Engineer: This site mixes hydrophobic side chains, acidic groups and exposed backbone across strands and loops, and a binder has to accommodate them all side by side. The target is a VOC family protein from Paenibacillus, and the binder is a 90-residue minibinder.

Target sequence: MCGRGSVLNRVVHFELLSRDPGAAASFYADVFGWKTVRGEGDYYRLITGEEGDGTRGINGAAVRPMLPSLPAQTVNTIHVKDLPAYAEKVRSRGGRTLSDVIPLAGVGRFQYCADPDGTPFGLIEYDD

Starting binder: ESKEERILKEAFEKAEKKYGEEWDYNALSDSQKKLVKRAVKKYLKRFGPITLDEAGRLAISVLVGMRFTDKSGEKIINANLDAIEKAKKQ

Co-folded model of the target and the binder:
Amino acid sequence: MCGRGSVLNRVVHFELLSRDPGAAASFYADVFGWKTVRGEGDYYRLITGEEGDGTRGINGAAVRPMLPSLPAQTVNTIHVKDLPAYAEKVRSRGGRTLSDVIPLAGVGRFQYCADPDGTPFGLIEYDD
Amino acid sequence: ESKEERILKEAFEKAEKKYGEEWDYNALSDSQKKLVKRAVKKYLKRFGPITLDEAGRLAISVLVGMRFTDKSGEKIINANLDAIEKAKKQ
Repeated sequence: MCGRGSVLNRVVHFELLSRDPGAAASFYADVFGWKTVRGEGDYYRLITGEEGDGTRGINGAAVRPMLPSLPAQTVNTIHVKDLPAYAEKVRSRGGRTLSDVIPLAGVGRFQYCADPDGTPFGLIEYDD
Repeated sequence: ESKEERILKEAFEKAEKKYGEEWDYNALSDSQKKLVKRAVKKYLKRFGPITLDEAGRLAISVLVGMRFTDKSGEKIINANLDAIEKAKKQ
């Protein structure tokens, strides 16, 4: 039944929350050779591989948390189809939504969530 | 303090009340503040008055959207304004 177009709810992106995203990006570039690209708005894309290069992995970003009390942590982003349905499923299973649905023009839509232990993660639904 | 900055501070305060302390305008870097003020300024020129909910959503969509693309801030802002215009027609 399941085909290549079926829903695989993979982690597709990660965010490293850092009080100094530039220093974090430099560390990983220096140790692991990740390519880093500073974007406008003081964040860094972390390119661990290129699509179609025959390797496994995901890319991410180093970003400042908007709440200064948030610890340094990784926030994984999970791809879903039908983001509102998955957000409701998150809530029905003891999680929370931490934002409204955030439209990402040209990309899709996104929502921050937390699991029952309070661990944050993102949901993304790409435009199709 | 610019008009755009006052609007954004109030918008983030409203979002903070709704979602807790997750959204703090004063925690944004100067570069992030500059980006979202530019977005609100362009909104005002293109559409006229902006509500606090619209300003907050525009700012957050721009800031989060930058993380998922290599497009410039200007292109991300314009893409968001185009999407808003399309939604207003429907």

Analyst: All the structures and binding effects here come from a prediction model, and none from a laboratory measurement.

Engineer: Binder Leu35, in helix 2, rests against target Glu40. Will L35K let the binder engage more strongly?

Analyst: No, far less strongly, by prediction. Lysine near glutamate sounds attractive, but the mutant has no reliable modelled arrangement, so contacts cannot explain the loss.

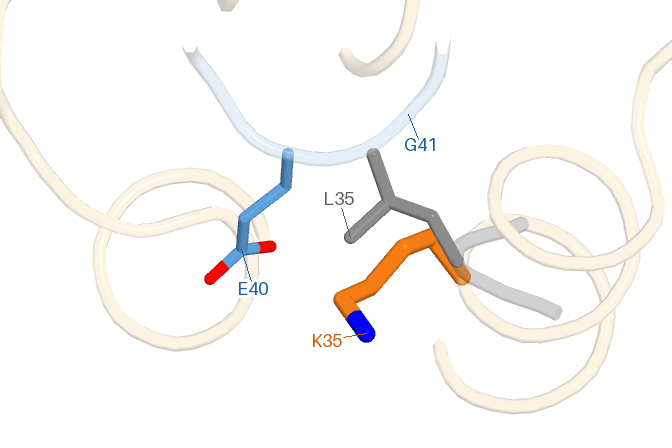
L35K beside target Glu40 and Gly41, with the old side chain gray, the new one orange and target residues blue. These views use one predicted model apiece and draw its polar contacts as dashes; the text follows the consensus of the predictions, so the two can differ.

Engineer: Binder Arg67, in helix 3, forms a salt bridge with target Glu15, touches Val63 and hydrogen-bonds to Tyr112. How does R67M change binding?

Analyst: It boosts predicted binding, and this mutant becomes the incumbent, the design to build on. Methionine lies against target Glu15, Tyr43 and Ala61, and its backbone hydrogen-bonds to His13. This spot may prefer a smaller, uncharged residue to an ion pair.

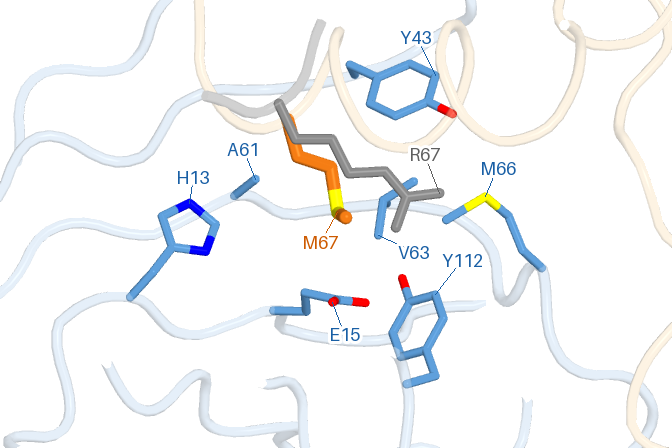
R67M among target His13, Glu15, Tyr43 and Ala61.

Engineer: Binder Leu63 touches target Met66 and bonds through its backbone to Tyr43, while binder Asn80, in helix 4, grazes target Pro103 and Ala105. Suppose L63M/N80Q is introduced?

Analyst: Modelled binding improves, and both mutations carry forward. Met63 keeps the Met66 contact but loses the bond. Gln80 hydrogen-bonds to the backbone of target Pro103 and Ala105, plausibly through its longer reach, though neither mutation can take sole credit.

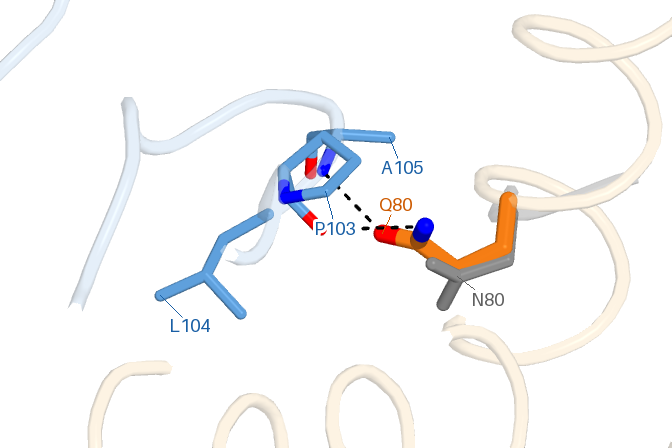
N80Q beside target Pro103, Leu104 and Ala105.

Engineer: Binder Met67 now contacts target His13, Glu15, Tyr43 and Ala61. Does M67T weaken or strengthen the grip?

Analyst: Neither, the predicted grip is essentially unchanged, so methionine stays. Threonine still meets target Tyr43 and Ala61, and hydrogen-bonds to His13 and, through its backbone, Arg45. A short uncharged residue apparently serves too.

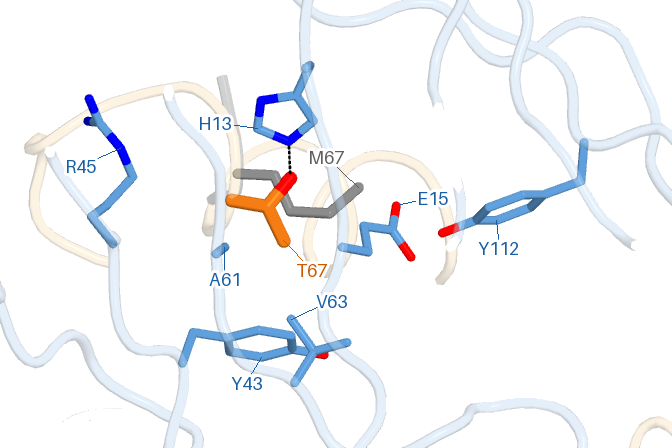
M67T among target His13, Tyr43, Arg45 and Ala61.

Engineer: Binder Ile60, in helix 3, leans on target Ile102. What happens with I60M?

Analyst: Computed binding increases, making this the incumbent. Met60 keeps Ile102 and also reaches target Met66 and Tyr112, while binder Met63 gains a backbone bond to target Tyr43. Removing isoleucine's branch next to the backbone may let the helix settle better.

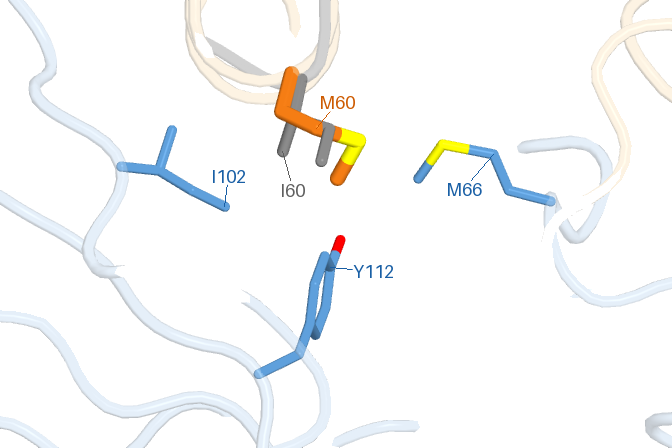
I60M with target Met66, Ile102 and Tyr112.

Engineer: Binder Phe68, also in helix 3, sits against target His13, Phe110 and Ile124. What is the expected affinity change for F68L?

Analyst: None to speak of is expected, and phenylalanine stays. Leucine retains target His13 and Phe110, which suggests the aromatic ring is dispensable.

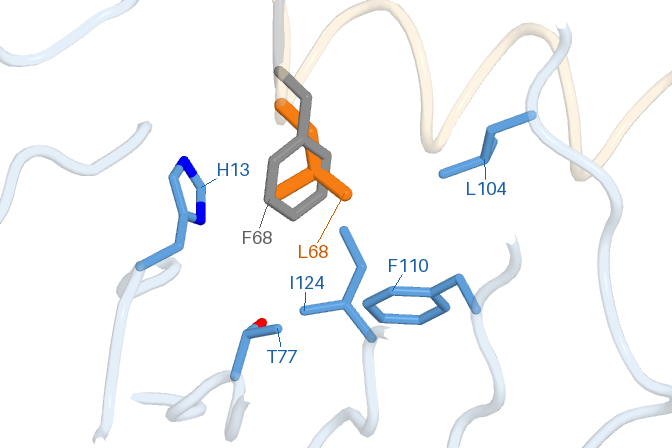
F68L near target His13, Phe110 and Ile124.

Engineer: Binder Asp24, in a loop, touches target Pro68, and binder Val64, in helix 3, nestles against target Leu104, Phe110 and Tyr112. Will D24I/V64Y engage more strongly?

Analyst: No, far less strongly in the prediction, so both are dropped. Ile24 only skims the target, and Tyr64 meets target Met66 and Tyr112 but loses Leu104 and Phe110. The ring may be too large for valine's space, though the two mutations cannot be separated.

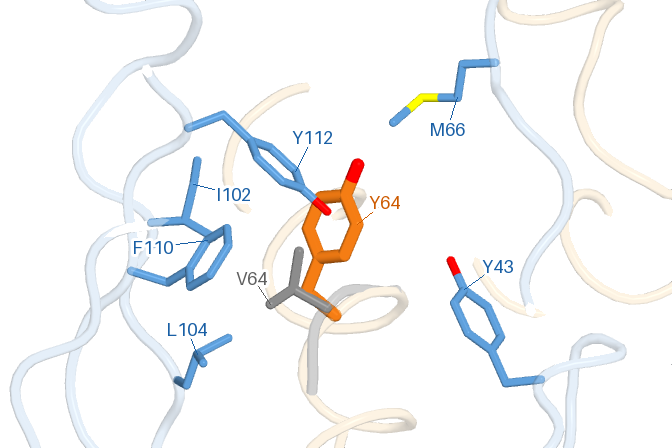
V64Y among target Met66, Leu104, Phe110 and Tyr112.

Engineer: Binder Glu22 brushes the target loop from Met66 to Ser69, and Phe68 still meets target His13, Phe110 and Ile124. How does E22G/F68M change binding?

Analyst: It leaves predicted binding as is, and the incumbent stands. Gly22 remains peripheral, and Met68 keeps only target His13. Both positions seem tolerant, unless their effects cancel.

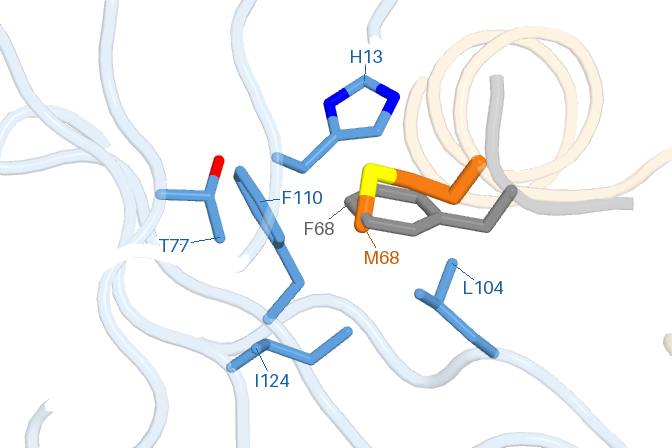
F68M near target His13, Phe110 and Ile124.

Engineer: In the incumbent, Leu35 only just reaches target Glu40. Suppose L35H goes in?

Analyst: Little change is predicted, so leucine stays. Histidine settles against Glu40 without evident benefit. The position evidently accepts some polarity, although lysine fares badly in the starting design.

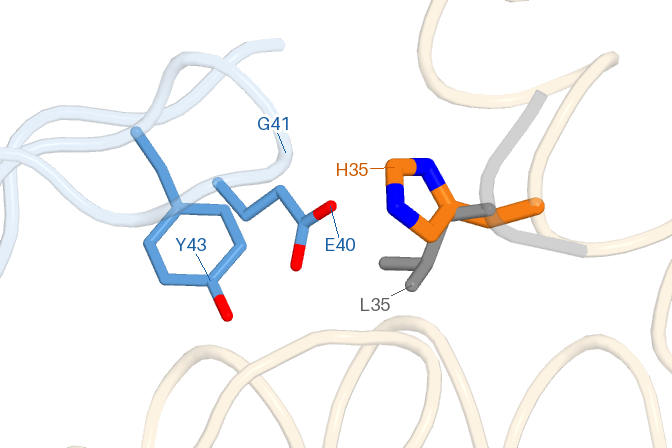
L35H beside target Glu40, Gly41 and Tyr43.

Engineer: Binder Met60 spans target Met66, Ile102 and Tyr112. Does M60D weaken or strengthen the grip?

Analyst: Neither, the modelled grip is about the same, and Met60 remains. Aspartate touches only Ile102, so methionine's wider contacts do not explain its advantage over isoleucine. Both methionine and aspartate lack isoleucine's early branch, which may matter more.

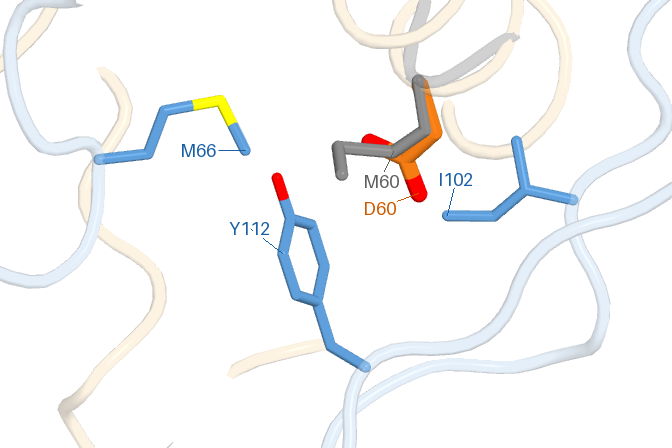
M60D with target Met66, Ile102 and Tyr112.

Engineer: Binder Arg57, in helix 3, pairs with the charge of target Asp100 and touches Pro103. What happens with R57M?

Analyst: Predicted binding stays put, as does the incumbent. Methionine lies along the target from Asp100 to Pro103, and that packing may offset the lost salt bridge.

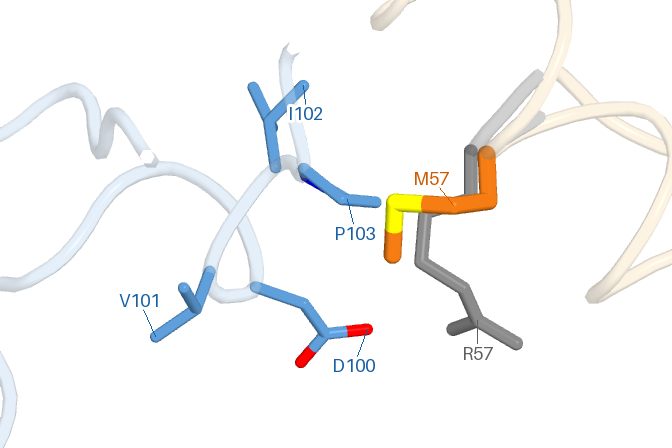
R57M along target Asp100, Val101, Ile102 and Pro103.

Engineer: Binder Leu28, in a loop, has glancing contact with target Met66. What affinity change is expected for L28R?

Analyst: A predicted decrease, so leucine is kept. Arginine presses against target Met66 and hydrogen-bonds to its backbone and that of Pro65. Those gains do not explain the loss; perhaps stripping water from the charge costs more than they return.

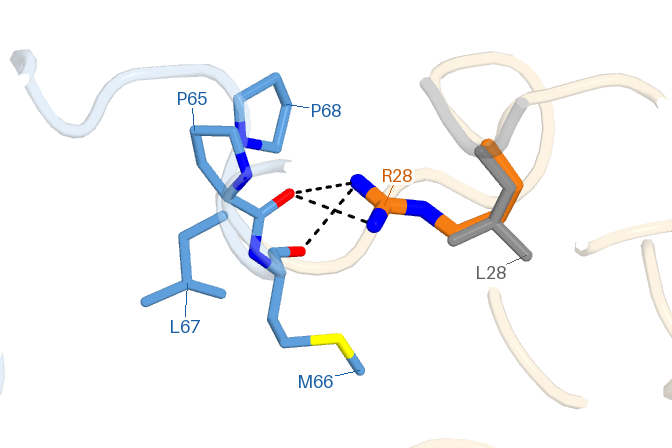
L28R beside target Pro65, Met66, Leu67 and Pro68.

Engineer: Binder Arg38, in helix 2, makes a salt bridge with target Glu40, and Met60 contacts target Met66, Ile102 and Tyr112. Will R38I/M60I engage more strongly?

Analyst: No, less strongly, as modelled, and neither is kept. Ile38 makes no lasting contact, and Ile60 reaches only target Ile102. Undoing I60M probably contributes, so the salt bridge's own value remains uncertain.

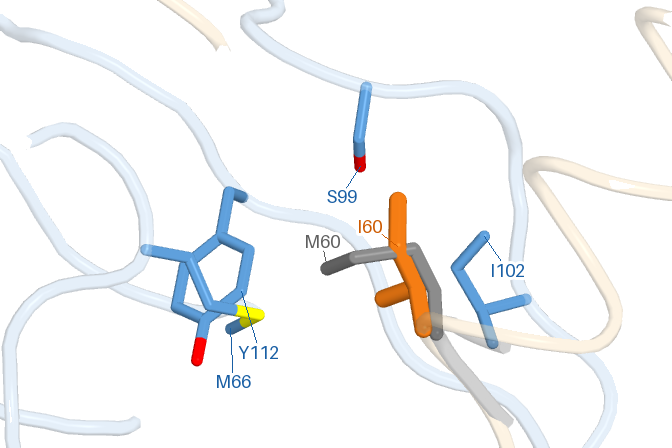
M60I with target Met66, Ser99, Ile102 and Tyr112.

Engineer: Binder Ser61, in helix 3, hydrogen-bonds to the backbone of target Pro103. How does S61F change binding?

Analyst: It sharply erodes predicted binding, so serine stays. Phenylalanine spreads over the target from Ile102 to Ala105 but cannot make that bond. Its bulk probably also disturbs a close fit.

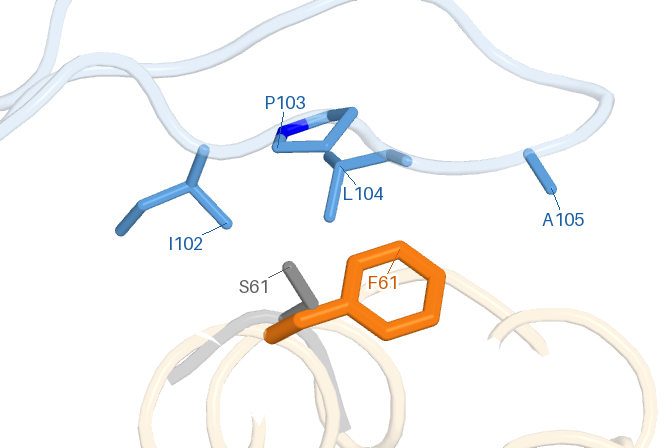
S61F against target Ile102, Pro103, Leu104 and Ala105.

Engineer: Binder Trp23, in a loop, covers target Met66 and Leu67 and hydrogen-bonds to the Leu98 backbone. Suppose W23F is introduced?

Analyst: Computed binding hardly changes, and tryptophan remains. Phenylalanine holds only target Leu67, suggesting that the indole's hydrogen bond adds little.

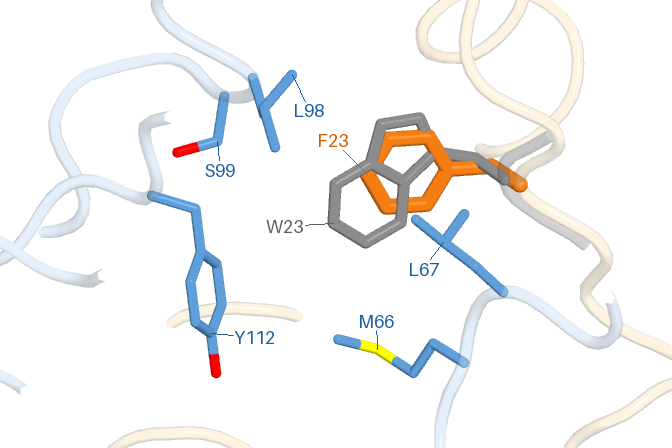
W23F near target Met66, Leu67 and Leu98.

Engineer: Back at binder Ser61, with its bond to target Pro103, does S61Y weaken or strengthen the grip?

Analyst: It greatly weakens the predicted grip and is set aside. Tyrosine rests on target Ile102 and Pro103 without the bond, and binder Gln80 loses its bond to target Ala105. A hydroxyl at the end of a large ring apparently cannot replace serine's.

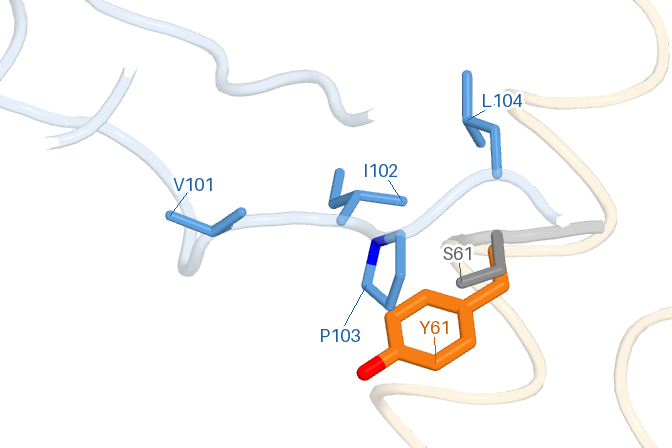
S61Y against target Val101, Ile102, Pro103 and Leu104.

Engineer: Binder Arg57 still holds target Asp100 and Pro103. What happens with R57Y?

Analyst: Modelled binding decreases, so arginine stays. Tyrosine touches and hydrogen-bonds to Asp100 but loses the salt bridge and Pro103. A rigid ring may follow this stretch less well than flexible arginine or methionine.

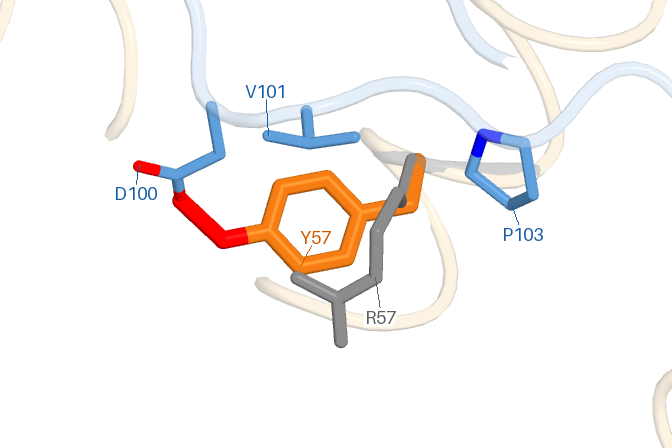
R57Y beside target Asp100, Val101 and Pro103.

Engineer: Binder Ala79, in helix 4, scarcely reaches target Ala105. What is the expected affinity change for A79L?

Analyst: Essentially none is predicted, and alanine stays. Leucine makes equally faint contact, probably because the position lies at the interface's edge.

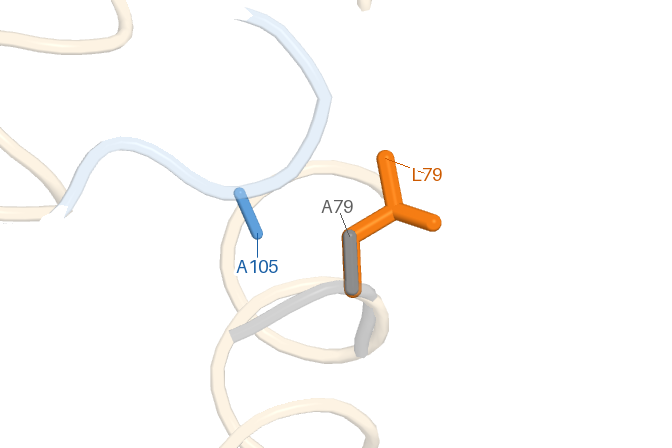
A79L near target Ala105.

Engineer: Which design comes out best overall?

Analyst: The incumbent carrying I60M/L63M/R67M/N80Q. It is predicted to bind far better than the start, with a confidently modelled interface.

Its sequence is: ESKEERILKEAFEKAEKKYGEEWDYNALSDSQKKLVKRAVKKYLKRFGPITLDEAGRLAMSVMVGMMFTDKSGEKIINAQLDAIEKAKKQ

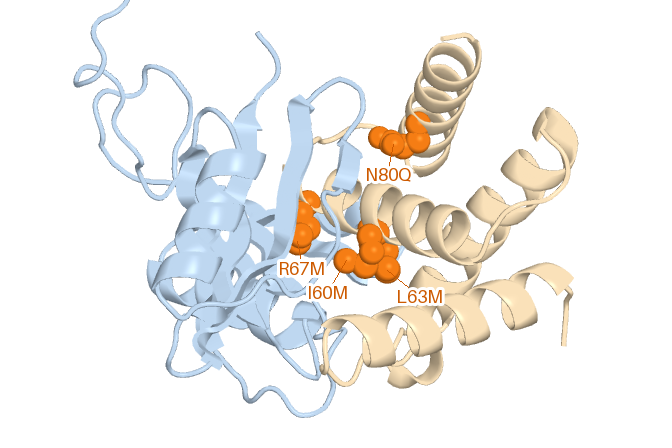
The whole final complex, with the target pale blue, the binder pale orange and side chains that differ from the start as orange spheres.

Engineer: So what does this target want from a binder?

Analyst: The predictions favor an interface carried by binder helix 3. They favor small Ser61 bonded to the target's Pro103 backbone, uncharged methionine or threonine at 67 against target Tyr43 and Ala61, and methionine over isoleucine at 60, where aspartate also serves. Binder position 64 probably needs a compact hydrophobic residue, 57 suits a flexible chain, and 68 accepts several hydrophobic shapes.

Binder Met63 and Gln80 are favored as a pair, with the glutamine reaching target backbone. Around this core, binder Lys18 and Tyr19 hold target Asp100, and binder Arg38 pairs with target Glu40, though their individual worth is unknown.

The predictions argue most strongly against aromatic rings at binder position 61, lysine at 35 and the D24I/V64Y pair, and also against tyrosine at 57, arginine at 28 and R38I/M60I. Added contacts alone are a poor guide, since several mutants gain them without any rise in predicted binding.